User: The target is a nucleotidyltransferase domain protein from Coriobacteriia: MGDTVVSLAQLEDELKRLVGKYHAQAAYLFGSYARSEAHPDSDLDVLIVGGPDFHAPNVFAIAEELHLRFQKPVDVYEIREIERESLFYGSVMRDRLRVAWSKTTPTASPPSGAWDLSSSLMCENTG

The starting binder is a nanobody: DVQLVESGGGLVQAGGSLRLSCAASGFTFSNYAMYWGRQAPGKGREWVSGISSRGRPPAYASSVKGRFTISRDNAKNTLYLQMNNLKPEDTALYYCVKLSRSRSDSDGDPVLYEYWGQGTQVTVSS

Predicted starting complex, target first:
């Protein structure tokens, strides 16, 4: 893991890229980074507001990209997966700091809001 | 070579339980996020649950949350899905899925792929 604290500017830059890449509406920090209390061993805690075009398993892809870039433990959640009545939800909503958002208006799709693994990623030769 | 081999499917009555297993080989299992996906007859593929290689809790599709539990055993290179209180709408071919990392594009942006197993059939009768 890295031995520094990632700057807010670095996080904003990378999360803006990832919001665009993965078709999310917004990204927030929460936890110690959002409270300005992070240490070099702190996790990066990220909340994604995905919207109708967001492929929900991509929270794990976003986490992997952030880990590769910053060498930190990363947890990424999409807002719909968090129980609104949970203490965790309350903590996230109190702490959250918006660091990225999409300028693209989301298109509501008539087909579904359900998660669908048949979307954009393909199983190919990985050797 | 990456291989993902699912097992544990079968025929079960509504309200019953099954435990799916996925034996993984050809990569360092503990380094990768793993998923379960499913495909019902005549439908598109649907993400069911995911588990990270790191500290975040597992994630679940809303249709299965509270009924299904994903887990992994890194010592055995095995991914599991415990499915409880099964419903007829859970009938599907269930797949083990690996989030693979591949070569970067020219700008250094990583290209991530899903590698899918062969699937194991789960059939839930009324």
């Amino acid at each position: 893991m890295g031995d520094t604290v990632v700057s807010l500017a670095q996080l904003e830059d990378e999360l803006k890229r990832l919001v665009g890449k993965y078709h999310a509406q917004a990204a927030y920090l929460f936890g110690s980074y959002a409270r300005s209390e992070a240490h070099p061993d702190s996790d990066l805690d990220v909340l994604i507001v995905g919207g109708p075009d967001f492929h929900a398993p991509n929270v794990f892809a976003i986490a992997e990209e952030l880990h590769l870039r910053f060498q930190k433990p990363v947890d990424v959640y999409e807002i719909r997966e968090i129980e609104r009545e949970s203490l965790f939800y309350g903590s996230v909503m109190r702490d959250r700091l918006r660091v990225a958002w999409s300028k693209t208006t989301p298109t509501a799709s008539p087909p579904s809001g359900a998660w669908d693994l048949s979307s954009s990623l393909m199983c190919e030769n990985t050797g | 070579d990456v291989q993902l081999v699912e097992s544990g499917g079968g025929l079960v009555q509504a309200g019953g339980s099954l435990r799916l297993s996925c034996a993984a080989s050809g990569f360092t299992f503990s380094n990768y996020a793993m998923y379960w996906g499913r495909q019902a007859p005549g439908k598109g593929r649907e993400w069911v649950s995911g588990i990270s290689s790191r500290g975040r809790p597992p994630a679940y599709a809303s249709s299965v949350k509270g009924r299904f539990t994903i887990s992994r055993d890194n010592a055995k290179n095995t991914l599991y899905l415990q499915m409880n209180n099964l419903k007829p709408e859970d009938t599907a071919l269930y797949y083990c899925v690996k989030l693979s990392r591949s070569r970067s594009d020219s700008d250094g942006d990583p290209v991530l792929y899903e590698y899918w197993g062969q699937g194991t059939q789960v059939t839930v009768s009324s």

Reply: All structures and binding outcomes here are computer predictions, not measurements.

User: Round 1 makes the binder edits p.Arg56Met and p.Pro110Glu, numbering each chain sequentially. Arg56 in CDR2 touches target Phe60 and Tyr77, hydrogen-bonds with Asp75 and Val76, and forms a salt bridge with Glu81. Pro110 in CDR3 contacts target Lys21 and Glu65. Is binding preserved?

Reply: No, predicted binding is reduced. The variant has no reliable pose, so its contacts are unknown, and this round cannot separate the two edits.

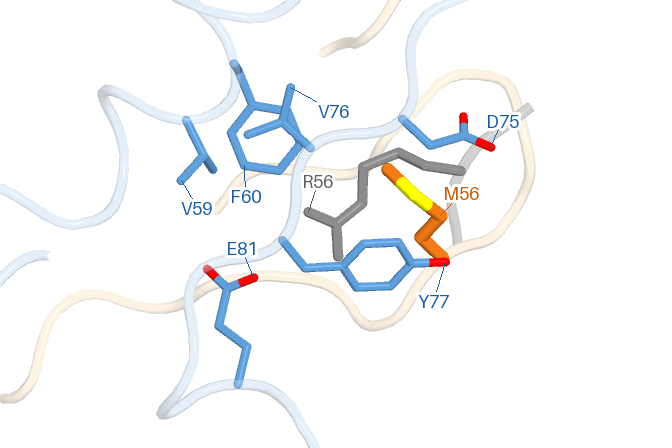
The p.Arg56Met edit, old side chain gray and new orange, with target Phe60, Asp75, Tyr77 and Glu81 in blue. In every panel, a dashed line is a polar contact in that particular model; the text follows the consensus of the predictions, so the two can differ.

User: Round 2 tries p.Gly50Ile in CDR2, where glycine grazes target Phe60. Does it weaken or strengthen the grip?

Reply: It weakens the predicted grip, leaving no dependable placement. There may be too little room beside Phe60 for a branched side chain.

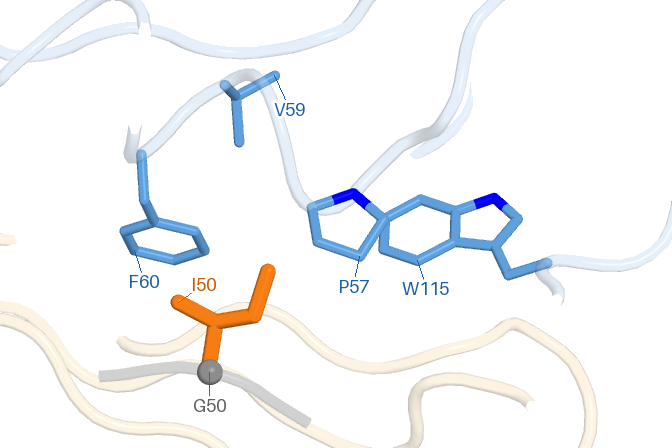
The p.Gly50Ile variant laid onto the earlier pose, with target Pro57, Val59, Phe60 and Trp115.

User: Round 3 combines p.Gly55Tyr in CDR2 with p.Tyr113Arg in CDR3. The original residues just brush target Asp75 and Met122, respectively. Would the complex be more or less stable?

Reply: Less stable, by prediction. With the new pose uncertain, those faint contacts don't explain the decline.

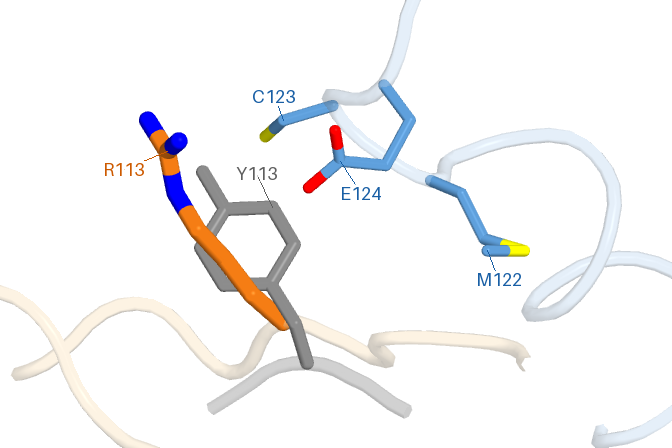
The p.Tyr113Arg edit with target Met122, Cys123 and Glu124.

User: Round 4 pairs p.Ala33Phe with p.Tyr113Asn. Ala33 in CDR1 rests against target Phe60, while Tyr113 skims target Met122. Is binding unchanged?

Reply: No, computed binding goes down, and no clear pose emerges. A ring replacing alanine's methyl group might crowd Phe60, though either edit could be responsible.

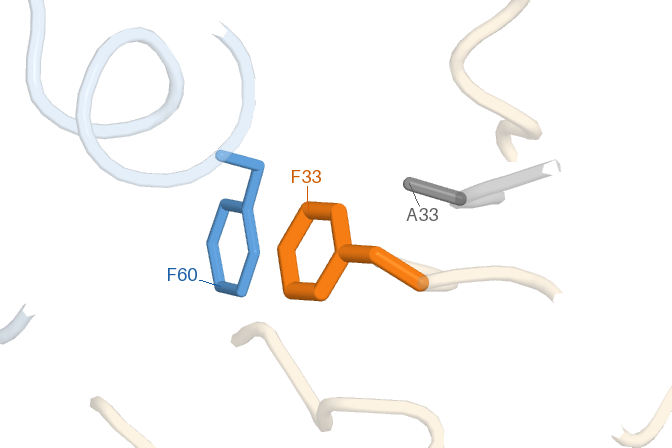
The p.Ala33Phe edit with target Phe60.

User: Round 5 takes p.Arg56Met alone, replacing the arginine that reaches target Asp75 and Glu81. Does it reduce the binder's hold?

Reply: Yes, the predicted hold is reduced, with no trustworthy pose. Methionine is long and flexible but uncharged, which suggests that this acidic patch favors arginine's charge and hydrogen-bond donors.

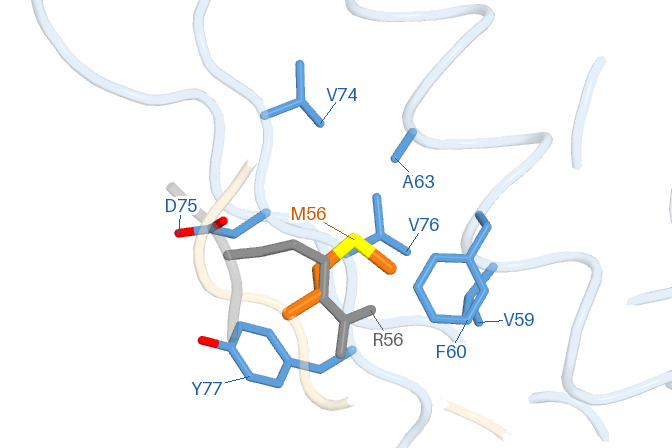
The p.Arg56Met edit with target Phe60, Asp75, Val76 and Tyr77.

User: Round 6 introduces p.Gly108Asp at a CDR3 position with no consistent target contact. Does it hurt binding?

Reply: No, predicted binding is essentially unchanged. Aspartate finds no lasting partner either, which probably explains the tolerance. The pose shifts, and binder Trp47 trades target Trp115 for Ala56. The edit is not kept, so the starting design remains the current lead.

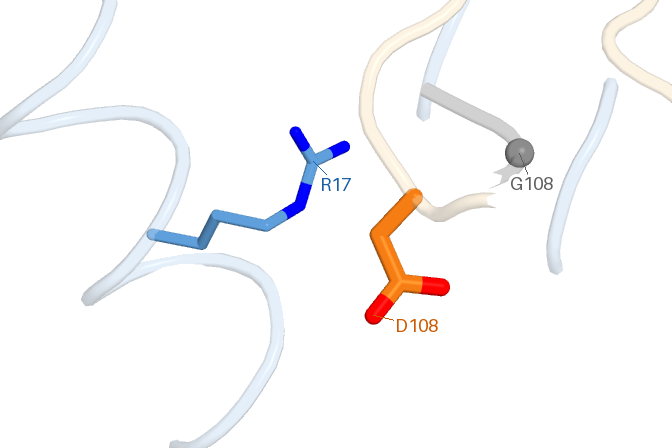
The p.Gly108Asp edit with target Arg17.

User: Round 7 makes p.Arg56Leu and p.Pro57Phe in CDR2. Arg56 meets the target's acidic patch, and binder Pro57 lies against target Tyr77. Is binding preserved in this variant?

Reply: No, it is predicted to fall, and the new contacts cannot be assigned. Losing arginine's charge is a plausible cause, as in round 5, but phenylalanine's effect is not isolated.

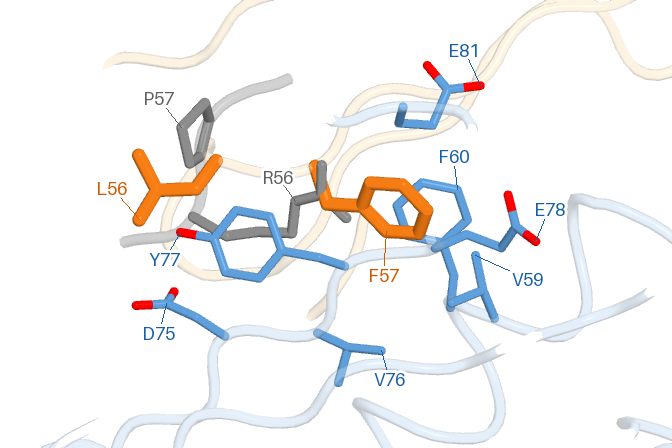
The p.Arg56Leu and p.Pro57Phe edits with target Phe60, Asp75, Tyr77 and Glu81.

User: Round 8 joins p.Gly50Ile to p.Ala59Arg. In CDR2, Gly50 lightly touches target Phe60 and Ala59 sits against it. Is the grip weakened or strengthened?

Reply: Weakened, in the model, with no settled pose. Isoleucine was already unfavorable alone, so this says little about arginine at position 59.

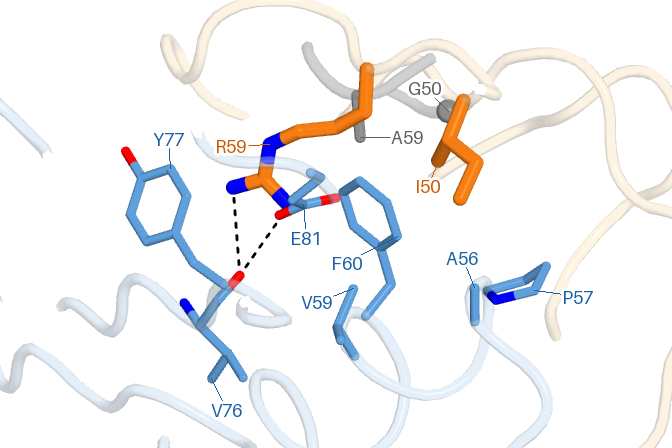
The p.Ala59Arg and p.Gly50Ile edits with target Pro57, Phe60, Tyr77 and Glu81.

User: Round 9 is p.Ile51Tyr, at a CDR2 residue that hardly reaches target Phe60. If it went in, would the complex be more or less stable?

Reply: The complex is expected to be less stable, and its arrangement is uncertain. That marginal contact offers no explanation, though tyrosine might disturb the loop's own packing.

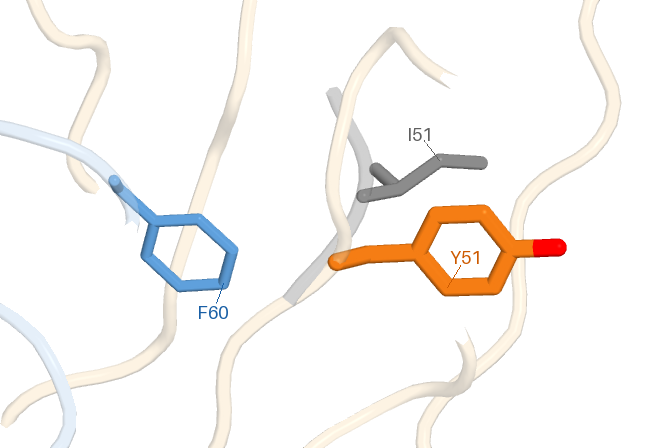
The p.Ile51Tyr edit with target Phe60.

User: Round 10 puts p.Gly50Trp at the glycine bordering target Phe60. Does it leave binding unchanged?

Reply: No, predicted binding drops, without a credible pose. Both isoleucine and tryptophan lose here, consistent with a space too tight for bulky side chains.

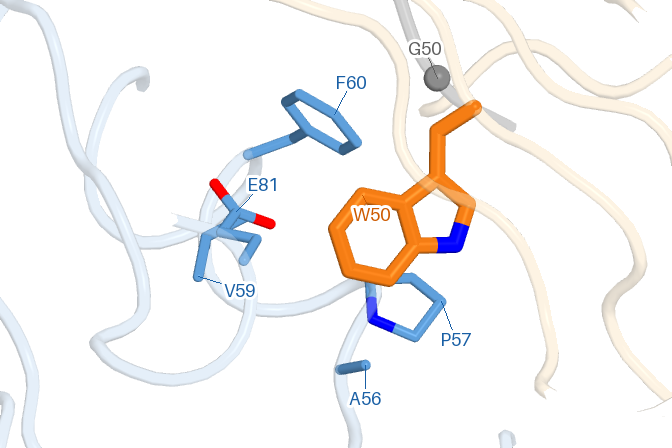
The p.Gly50Trp edit with target Ala56, Pro57, Val59 and Phe60.

User: Round 11 combines p.Ala33Tyr and p.Pro57Ile, replacing residues that lean on target Phe60 and Tyr77, respectively. Is the hold reduced?

Reply: Yes, the modelled hold is reduced, and the contacts are unresolved. Both variants with an aromatic residue at position 33 lose, hinting at crowding, but each carries a second edit.

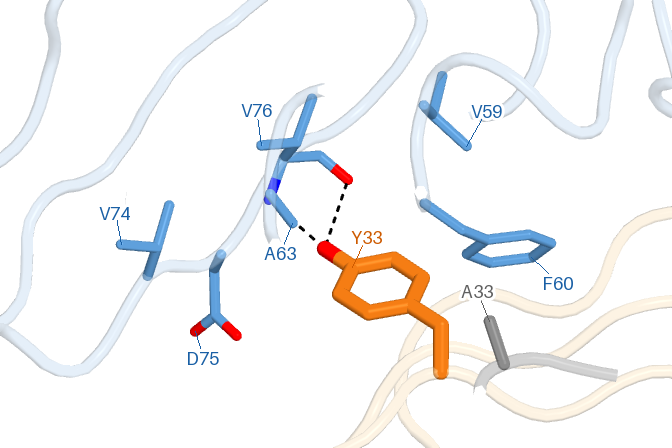
The p.Ala33Tyr edit with target Phe60, Ala63 and Val76.

User: Round 12 tries p.Ser100Ile in CDR3, where serine has no regular target partner. Does it hurt binding?

Reply: Yes, it hurts predicted binding and leaves the pose in doubt. Contacts don't account for this, though a change in loop shape is possible.

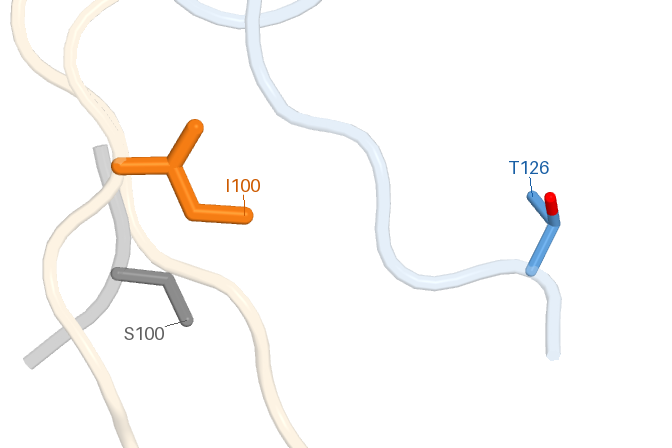
The p.Ser100Ile edit with target Thr126.

User: Round 13 makes p.Ile51Ser and p.Ser52His in CDR2. Ser52 lies against target Phe60, which Ile51 only grazes. Is binding preserved?

Reply: No, computed binding is reduced, with no reliable placement. Histidine might crowd Phe60, or losing isoleucine might loosen the loop. The starting design is still the current lead.

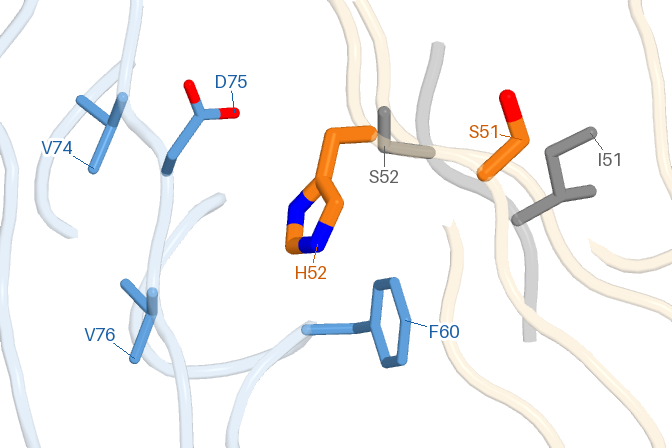
The p.Ser52His and p.Ile51Ser edits with target Phe60, Val74, Asp75 and Val76.

User: Round 14 brings p.Pro110Ile and p.Leu112His to CDR3. Pro110 touches target Glu65, and its backbone hydrogen-bonds to target Lys21. Leu112 rests on target Ala61 and Glu65. Does the pair weaken or strengthen the grip?

Reply: It greatly strengthens the predicted grip, and this variant becomes the current lead. Ile110 keeps proline's contacts. His112 keeps leucine's and adds hydrogen bonds to target Tyr22 and Glu64. As the pose shifts, binder Arg101 also meets Glu64. Histidine probably suits this polar, helical surface because it can both pack and hydrogen-bond, although the gain belongs to the pair.

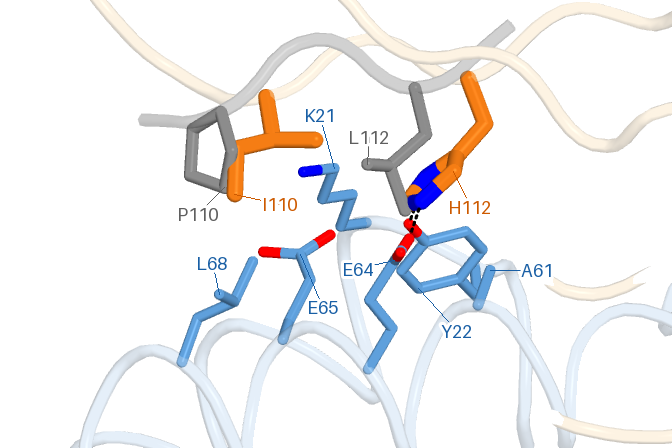
The p.Leu112His and p.Pro110Ile edits with target Lys21, Tyr22, Ala61, Glu64 and Glu65.

User: Round 15 adds p.Pro57Val. In the current lead, binder Pro57 only brushes target Tyr77. Would the complex be more or less stable?

Reply: Far more stable, by prediction, so the edit joins the current lead. Val57 fits against target Asp75 and Tyr77. The binder repositions, and its Arg54 gains salt bridges to target Asp43 and Asp75, plus contact with Pro73. Binder Arg56 loses its bonds to target Val76 and Glu81, and binder Lys65 loses a hydrogen bond to Glu81's backbone. Replacing rigid proline with compact valine may let CDR2 settle better against the aspartates.

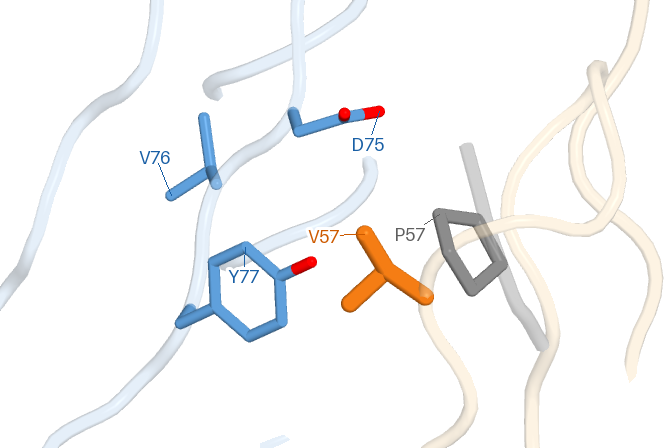
The p.Pro57Val edit with target Asp75, Val76 and Tyr77.

User: Round 16 pairs p.Ser52Gln in CDR2 with p.Leu99Asn in CDR3. Both existing residues sit against target Phe60. Does binding stay unchanged?

Reply: No, predicted binding falls sharply. Gln52 still touches Phe60 and hydrogen-bonds to target Val76's backbone, while Asn99 exchanges Phe60 for a hydrogen bond to target Glu64. In the altered pose, binder Tyr35 and His112 lose their hydrogen bonds to target Pro57 and Glu64, respectively. The new polar bonds apparently cannot repay the lost packing and established bonds.

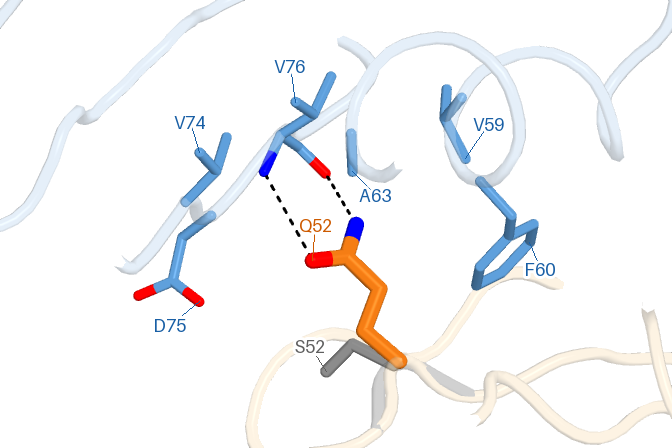
The p.Ser52Gln edit, with the old binder laid onto the new pose, and target Phe60, Asp75 and Val76.

User: Round 17 is p.Tyr35His in CDR1. Tyr35 touches target Pro57 and Phe60 and hydrogen-bonds to that proline's backbone. Does the edit reduce the hold?

Reply: Yes, the predicted hold is much reduced. His35 retains only Phe60. The binder moves, separating its Arg54, Ala59 and Leu99 from target Pro73, Glu81 and Phe60, respectively. Histidine is probably too short to reproduce the bond made by tyrosine's hydroxyl.

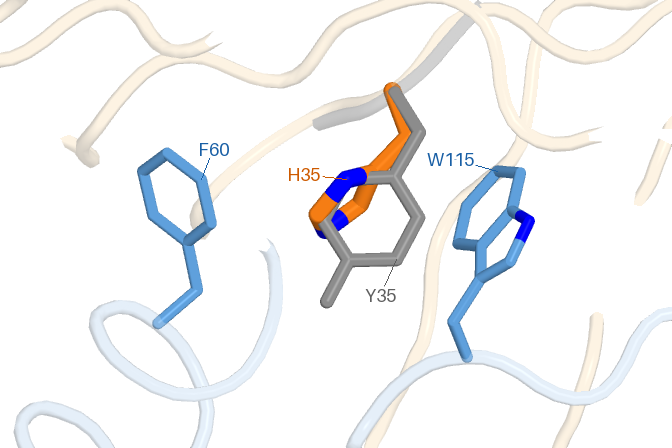
The p.Tyr35His edit, with the old binder overlaid on the new pose, and target Phe60 and Trp115.

User: Round 18 tries p.His112Tyr. His112 hydrogen-bonds to target Tyr22 and Glu64 and rests on Ala61. Does this hurt binding?

Reply: Yes, it hurts predicted binding badly. Tyr112 makes no persistent contact, the pose changes, and binder Asp109 loses its salt bridge to target Arg17. Leucine and histidine both fit here, so tyrosine may be too large.

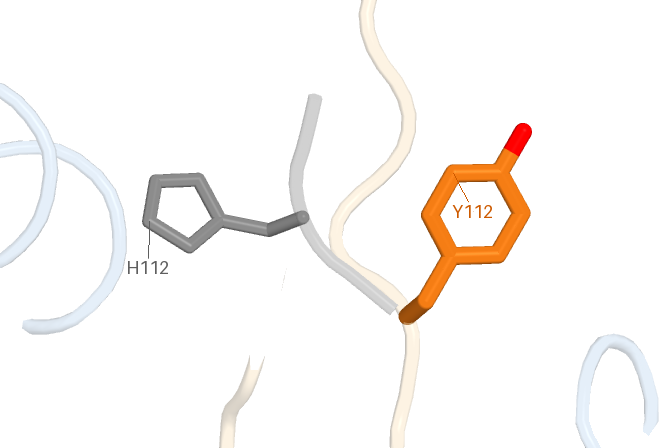
The p.His112Tyr edit, with the old binder laid onto the new pose and no target residue near enough to draw.

User: Which design is best overall, and what does this target want from a binder?

Reply: The best carries p.Pro57Val, p.Pro110Ile and p.Leu112His, with a confidently modelled interface and far better predicted binding than the start. Its sequence is: DVQLVESGGGLVQAGGSLRLSCAASGFTFSNYAMYWGRQAPGKGREWVSGISSRGRVPAYASSVKGRFTISRDNAKNTLYLQMNNLKPEDTALYYCVKLSRSRSDSDGDIVHYEYWGQGTQVTVSS

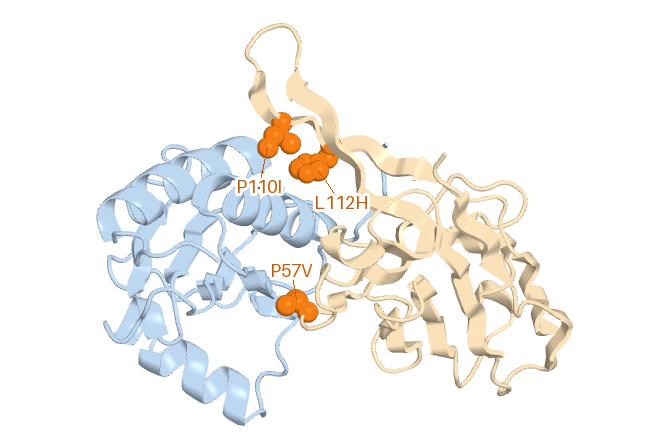
The whole final complex, target pale blue and binder pale orange, with side chains that differ from the start as orange spheres.

The predictions favor a close fit around target Phe60, made by small binder residues Ala33, Ser52 and Ala59 together with hydrophobic Leu99 and aromatic Tyr35. Tyr35 also hydrogen-bonds to target Pro57, against which binder Trp47 rests.

At target Asp43 and Asp75, they favor positive charge from binder Arg54 and Arg56, with compact Val57 against target Tyr77. Along the target's helices, they favor binder Ile110 paired with His112, whose small polar ring reaches target Tyr22 and Glu64. Complementary charges surround it: binder Arg101 meets target Glu64, and binder Asp109 meets target Arg17 and Lys21.

In the binder, the predictions disfavor bulk at position 50, losing the charge at 56, histidine at 35, tyrosine at 51 or 112, and isoleucine at 100. Enlarging residue 33 or 52, or making 99 polar, also looks unfavorable, though that evidence comes only from paired edits.